# Nanobody design against a bacterial DUF6922 protein

A tryptophan in the last helix of this bacterial DUF6922 domain-containing protein sits among aliphatic side chains, with a glutamate and an arginine nearby. These form the site for a 125-residue nanobody.

Target sequence: MKKMNTSNQTTKLPNNLKKYFWDCDFESLNIKEYPVFIIERILNFGNLDSVRWLSFNTDETTIIRIINKSRNLTKKTKNYWETMLG

Starting nanobody: QVQLQESGGGLVQPGGSLRLSCAASGLTFSRTATGWFRQAPGKEREFVAMIRRRSGSTDYADSVKGRFTISRDNGKNTVYLQMDSLKPEDTAVYYCAASTTRRLFYTAPEDYISWGQGTQVTVSS

Here is the predicted structure of the unmutated complex.
């Protein structure tokens, strides 16, 4: 399994995620301060590699809880992950 | 304690078929996501196929789609990998793996907690 880059599980997002954050200052984002926003955005708009990055850089249980409970996920996103979680 | 035991490996000619079995104790496959992985000498362990616990939906590596079929017999608590149209590049040790918890992904070795000891499949003329 590959990680997105060589950085540790630090606060900064790798640049290949920038395209999913068109409406804010990407360079000021970090996963520790804005976890729900970043997780929801990546779940709604990211590809599977970006979700894999999330699973290595935040608590998987938290991601699954957001999938089940968030009001900010599209119906398509919720349906996809409910099927894939098995 | 969870134990997984693969069987059914062997030597087969190209174009032939084998059926691998994975029997479990300490877990119930109807409540468990199960995968098959393989490892050729000098290579990393790679995903082959998986079956989800509830839906029974399946995923396959592109290299085996159309040739391999994963299935589950809940009455026997056994998961199978039917391998048809075998090629020399399918030669590897095949491992059964299981996850009793829900995961975002099931296609990497790190997504699974329990592993069998493996069974050798050799495809050679």
């Amino acid at each position: 399994m590959k990680k997105m880059n060589t950085s540790n599980q630090t606060t900064k997002l790798p640049n290949n995620l920038k395209k999913y954050f068109w409406d804010c200052d990407f360079e000021s984002l970090n996963i520790k301060e804005y976890p729900v926003f970043i997780i929801e955005r990546i779940l709604n708009f990211g590809n599977l590699d970006s979700v894999r990055w999330l699973s290595f850089n935040t608590d998987e249980t938290t991601i699954i809880r957001i999938i089940n409970k968030s009001r900010n996920l599209t119906k398509k996103t919720k349906n996809y992950w409910e099927t894939m979680l098995g | 304690q969870v134990q997984l035991q693969e069987s059914g490996g062997g030597l087969v000619q190209p174009g032939g078929s084998l059926r691998l079995s994975c029997a479990a104790s300490g877990l119930t496959f109807s409540r468990t996501a199960t995968g098959w992985f393989r490892q050729a000498p000098g290579k990393e362990r790679e995903f082959v196929a998986m079956i989800r616990r509830r839906s029974g939906s399946t995923d396959y590596a592109d290299s085996v789609k159309g040739r391999f079929t994963i299935s589950r017999d809940n009455g026997k608590n056994t998961v199978y990998l039917q391998m048809d149209s075998l090629k020399p590049e399918d030669t590897a040790v095949y491992y059964c793996a299981a996850s009793t918890t829900r995961r975002l992904f099931y296609t990497a070795p790190e997504d699974y907690i329990s592993w069998g000891q493996g069974t050798q499949v050799t495809v050679s003329s």

The structures are modelled, and every effect on binding is a judgment drawn from a computer's rating of the interface, not a measurement. Numbering is sequential along each chain, rather than following an antibody scheme.

At the start, the binder's CDR2 loop meets the target's last residues, Met84 and Gly86, while CDR3 lies across the helices. Both chains have an Arg52. All changes are to the binder, and each step builds on the running best.

## Step 1: Leu104Ile and Thr107Val

In CDR3, Leu104 rests against target Glu60, Ile63, Ile64 and Trp81, with a backbone hydrogen bond to Glu60. Thr107 hydrogen-bonds to target Arg52. Replacing both is predicted to destabilize the complex greatly, and no reliable pose emerges. Isoleucine branches closer to the backbone and valine lacks threonine's hydroxyl, so either could be responsible.

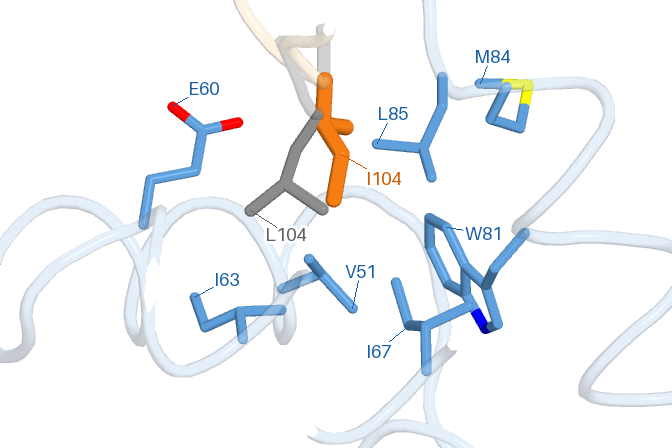
Leu104Ile near target Glu60, Ile63 and Trp81, with the old side chain gray, the new one orange and target residues blue. Dashes in these pictures mark polar contacts in a single prediction; only those that persist from model to model count as bonds in the text.

## Step 2: Ser55Arg

Ser55, in CDR2, has no lasting contact with the target. With arginine here, predicted binding is improved, and this becomes the running best. Arg55 finds no consistent partner either, so the contacts leave the gain unexplained.

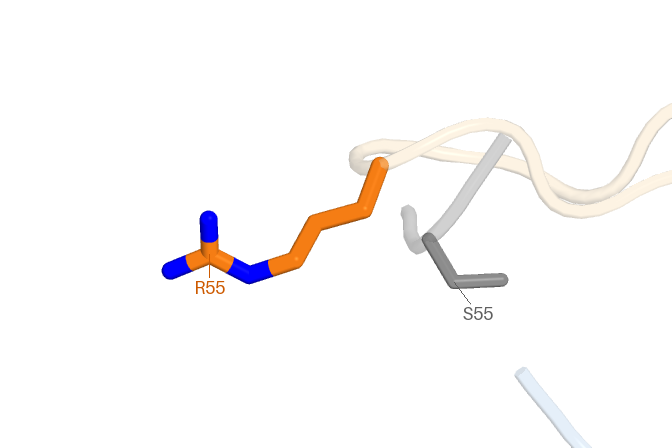
Ser55Arg, with no target residue near enough to draw.

## Step 3: Thr107Asp

Aspartate replaces the threonine that hydrogen-bonds to target Arg52. Predicted binding is essentially unchanged, and the change is set aside. Asp107 forms a salt bridge with that arginine, and binder Arg53 gains a hydrogen bond to the target's Gly86 backbone. The cost of stripping water from the charges may offset their attraction.

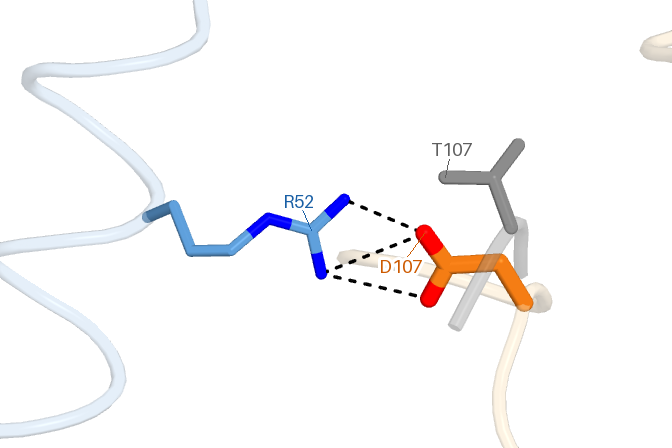
Thr107Asp beside target Arg52.

## Step 4: Leu104Phe and Ala108Gln

Leu104 sits against target Ile63, Ile64 and Trp81, while Ala108 only grazes target Arg52. Enlarging both gives a design far inferior by the score, with no dependable pose. A rigid ring may not fit the leucine's space, though the glutamine could also contribute.

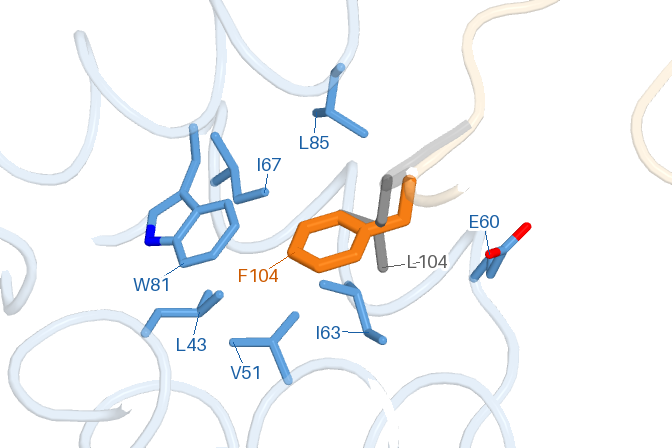
Leu104Phe among target Val51, Glu60, Ile63, Ile67 and Trp81.

## Step 5: Arg103His and Thr107Asp

In CDR3, Arg103 forms a salt bridge with target Glu60, and Thr107 hydrogen-bonds to target Arg52. The pair of changes is computed to be favorable, and both join the running best.

His103 hydrogen-bonds to Glu60 and lies against it, while Asp107 again pairs with target Arg52. Since aspartate alone made little difference, the gain probably comes from histidine or from the combination. A compact ring may hold Glu60 with less loss of flexibility than a long arginine.

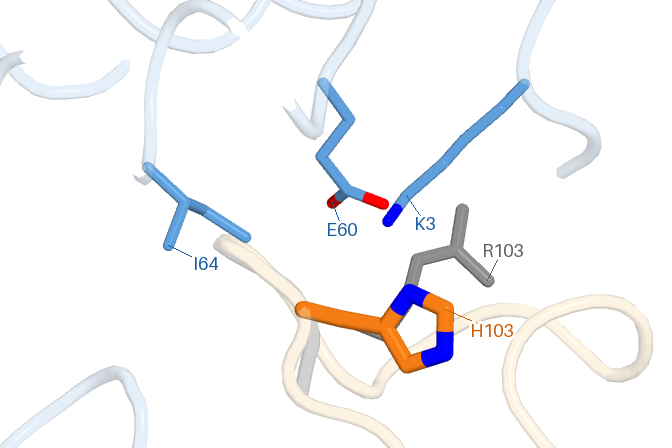
Arg103His with target Lys3, Glu60 and Ile64.

## Step 6: Arg55Ser and His103Ala

Arg55, which lacks a regular partner, reverts to serine, and His103, bonded to target Glu60, shrinks to alanine. The predicted effect is strongly negative.

Ser55 skims target Thr83, and Ala103 only brushes Glu60, Ile64, Met84 and Leu85. Binder Tyr106 shifts its hydrogen bond from the target's Leu85 backbone to that of Gly86, and binder Asp111 approaches the like-charged Glu60. Losing the histidine's hold plausibly matters, but an earlier gain is undone too.

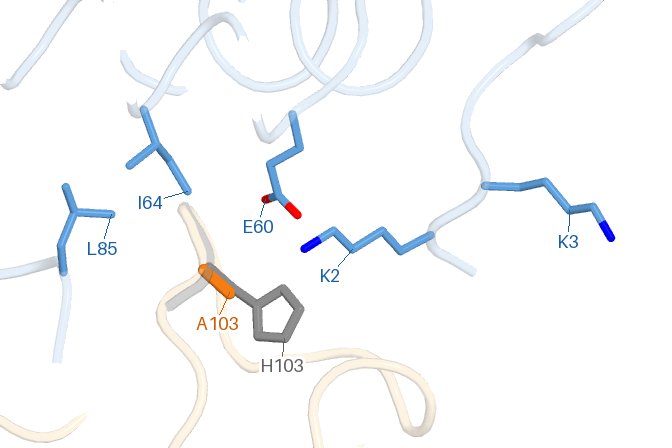
His103Ala near target Glu60, Ile64 and Leu85.

## Step 7: Arg52Val and Asp107Ile

Binder Arg52, in CDR2, lies against target Met84 and hydrogen-bonds to its backbone. Asp107 pairs with the target's own Arg52. Predicted binding is sharply reduced, and the model cannot place the nanobody with confidence. Neither hydrophobic replacement can supply the old polar bond, and their effects cannot be separated.

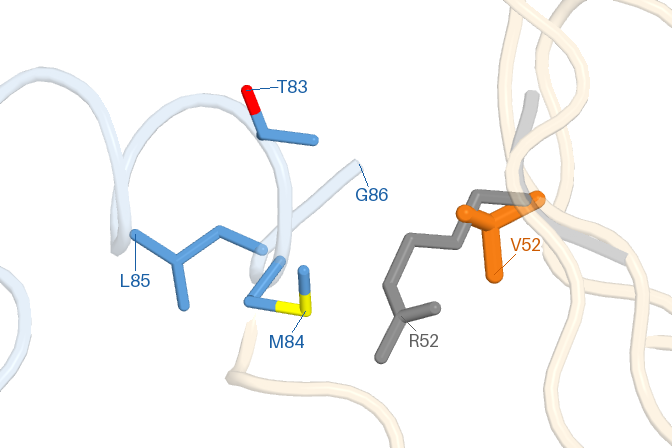
Arg52Val laid onto the earlier pose, near target Thr83, Met84, Leu85 and Gly86.

## Step 8: Arg102Tyr and Tyr106Leu

These CDR3 residues both press against target Leu85, and Tyr106 also hydrogen-bonds to its backbone. The swaps are computed to be highly unfavorable and leave the pose uncertain. Losing either the tyrosine hydroxyl or the arginine's flexible, charged reach could loosen the hold on the end of the helix.

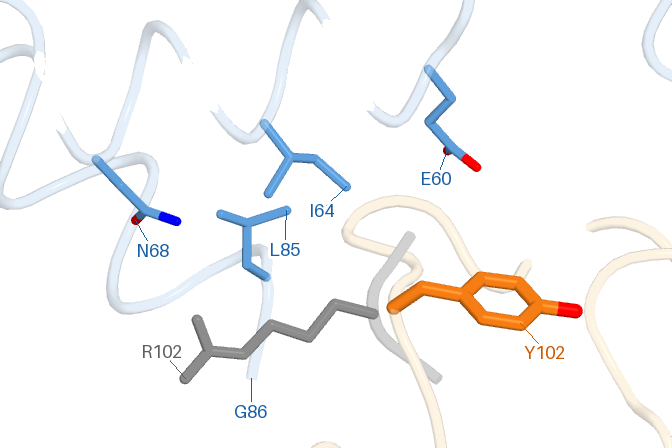
Arg102Tyr superimposed on the earlier pose, near target Ile64, Asn68, Leu85 and Gly86.

## Step 9: Arg52Lys and Ala108Glu

Binder Arg52 holds target Met84 through packing and a backbone hydrogen bond, while Ala108 now lightly touches target Met1 and Lys2. By the score, the variant is much inferior.

Lys52 keeps both interactions with Met84 and also reaches Gly86, whereas Glu108 makes no stable contact. The contacts do not explain so large a drop. Arginine's broad, flat tip may matter, or the added acid may be unwelcome.

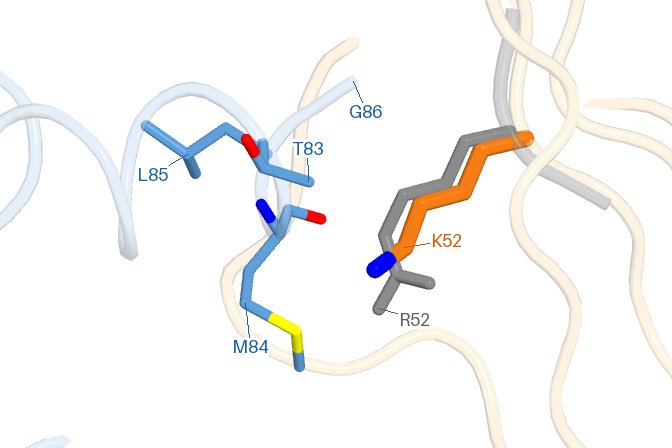
Arg52Lys beside target Thr83, Met84, Leu85 and Gly86.

## Step 10: His103Ser

His103 both hydrogen-bonds to target Glu60 and packs against it. Serine is predicted to destabilize the complex severely.

Ser103 retains a hydrogen bond but loses the packing, and binder Asp111 again nears Glu60. This single change suggests that the position needs bulk as well as polarity, consistent with the alanine result and with arginine serving better than serine.

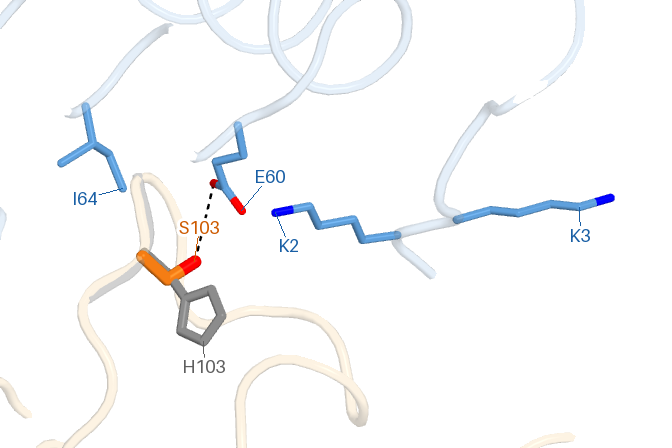
His103Ser with target Lys2, Lys3, Glu60 and Ile64.

## Step 11: Leu104Glu and Phe105Met

Leu104 contacts target Glu60, Ile63 and Trp81, and its neighbor Phe105 covers target Val51 and Arg52. The predicted effect is large and negative, with no trustworthy pose. Glutamate would put a charge in a greasy patch beside another acid, and methionine gives up a flat packing face. Either could disrupt the fit.

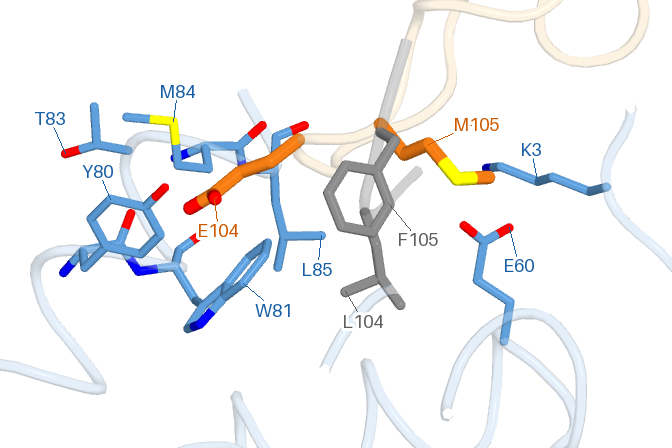
Leu104Glu and Phe105Met laid onto the earlier pose, near target Glu60, Trp81, Met84 and Leu85.

## Step 12: Arg53Asn and Leu104Val

Arg53, in CDR2, rests on target Gly86 and bonds to its backbone, while Leu104 occupies the patch by target Ile63 and Trp81. Shortening both greatly reduces predicted binding, and the pose is unresolved. The replacements may fall short of their partners. A need for leucine's shape would fit every variant at 104, although each carries a second change.

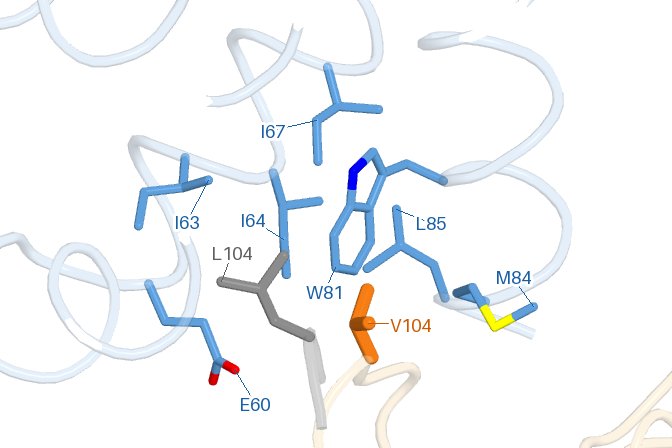
Leu104Val placed on the earlier pose, among target Glu60, Ile63, Ile64 and Trp81.

## Step 13: Ala108Asn

Ala108 makes glancing contact with target Met1 and Lys2. Asparagine is computed to be about neutral and is not kept.

Asn108 has no persistent partner, while binder Glu110 gains a hydrogen bond to the target's Met1 backbone. Binder Asp111 also approaches target Glu60, so that proximity alone probably does not explain the losses at position 103.

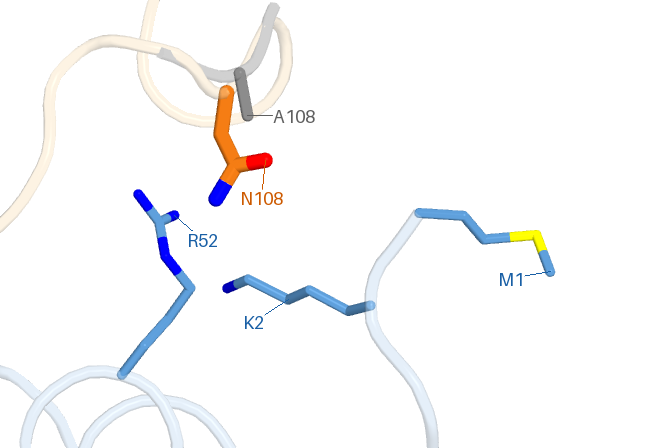
Ala108Asn near target Met1, Lys2 and Arg52.

## Step 14: Thr101Lys

Thr101 lies in CDR3 without any sustained target contact. Lysine leaves predicted binding about where it was, so the running best stands. Lys101 also stays clear of the target, which probably explains the lack of effect.

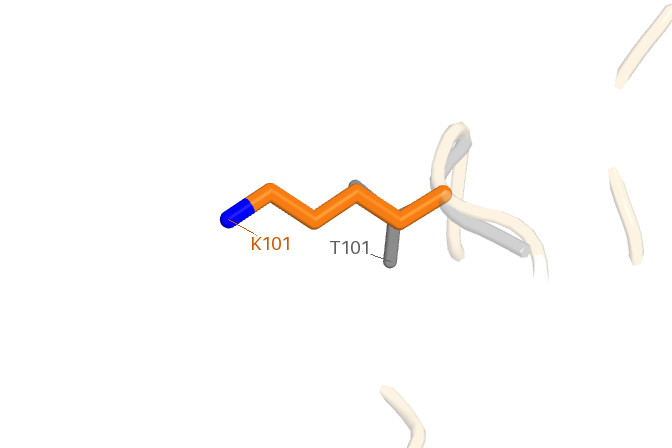
Thr101Lys, with no target residue close enough to show.

## Step 15: Arg52Trp and Arg53His

These adjacent binder arginines hydrogen-bond to the backbones of target Met84 and Gly86, respectively. Replacing them with rings is computed to be very unfavorable, and no convincing pose remains. Long, flexible donors may suit the exposed backbone oxygens better, although step 9 suggests that length and charge do not guarantee a fit.

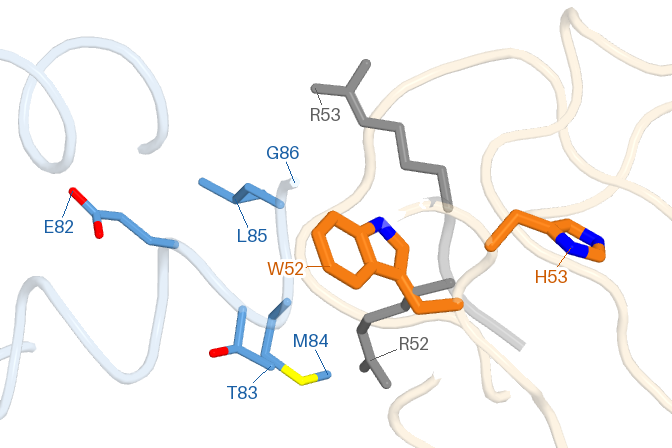
Arg52Trp and Arg53His beside target Glu82 through Gly86.

## Step 16: Ser57Ile and Thr101Lys

Ser57, in CDR2, just reaches target Thr83, and Thr101 has no regular partner. Together the changes are predicted to stabilize the complex, and both are kept.

Ile57 packs against target Thr83 and Met84, while Lys101 remains unengaged. Binder Arg54 takes over from Arg53 in lying against Gly86, and Tyr106 loses its bond to the target's Leu85 backbone. Because lysine alone was neutral, isoleucine's added hydrophobic contact is the likely source of the gain, though the two may cooperate.

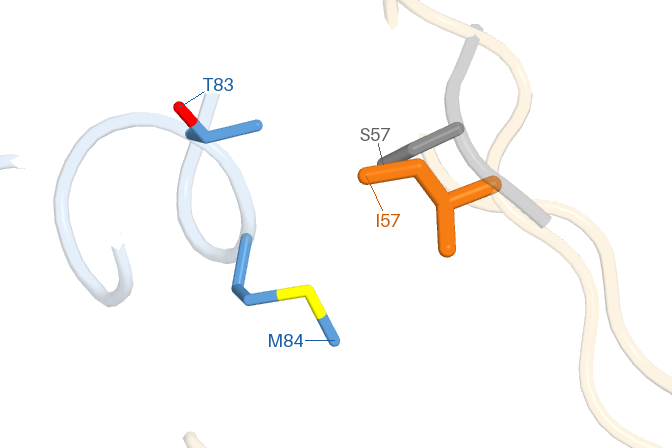
Ser57Ile beside target Thr83 and Met84.

## The resulting design

The best design overall comes from step 16 and carries Ser55Arg, Ser57Ile, Thr101Lys, Arg103His and Thr107Asp. It is far superior to the start by the score, with a confidently modelled interface.

Final nanobody: QVQLQESGGGLVQPGGSLRLSCAASGLTFSRTATGWFRQAPGKEREFVAMIRRRRGITDYADSVKGRFTISRDNGKNTVYLQMDSLKPEDTAVYYCAASTKRHLFYDAPEDYISWGQGTQVTVSS

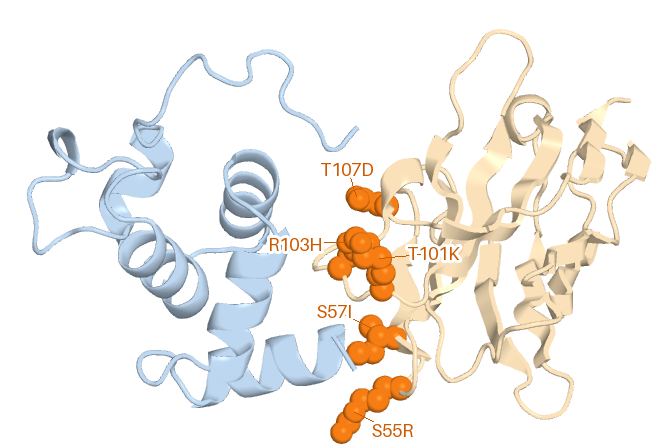
The final complex, with the target pale blue, the binder pale orange and side chains that differ from the start as orange spheres.

## What this target wants

In CDR3, the predictions favor leucine at 104 against target Ile63 and Trp81, its backbone bonded to Glu60. They favor histidine at 103, where it both bonds to Glu60 and covers it. Phe105 lies over target Val51 and Arg52, and either threonine or aspartate at 107 can engage that arginine. Binder Ala108, Glu110 and Asp111 finish against target Lys2, with Asp111 forming a salt bridge, though no step isolates the value of those acids.

At the end of the target's last helix, the models favor long hydrogen-bond donors with hydrophobic support. Binder Arg52 bonds to the Met84 backbone, Arg102 to the backbones of Leu85 and Gly86, and Ile57 covers Thr83 and Met84. Arg55 is also favored, for no evident structural reason.

The clearest thing to avoid, by these predictions, is a small side chain at 103. Replacing binder Leu104 or Arg52 also looks risky, as does disturbing Arg53, Arg102, Phe105 or Tyr106 or making 107 hydrophobic, but all of that evidence comes from paired changes.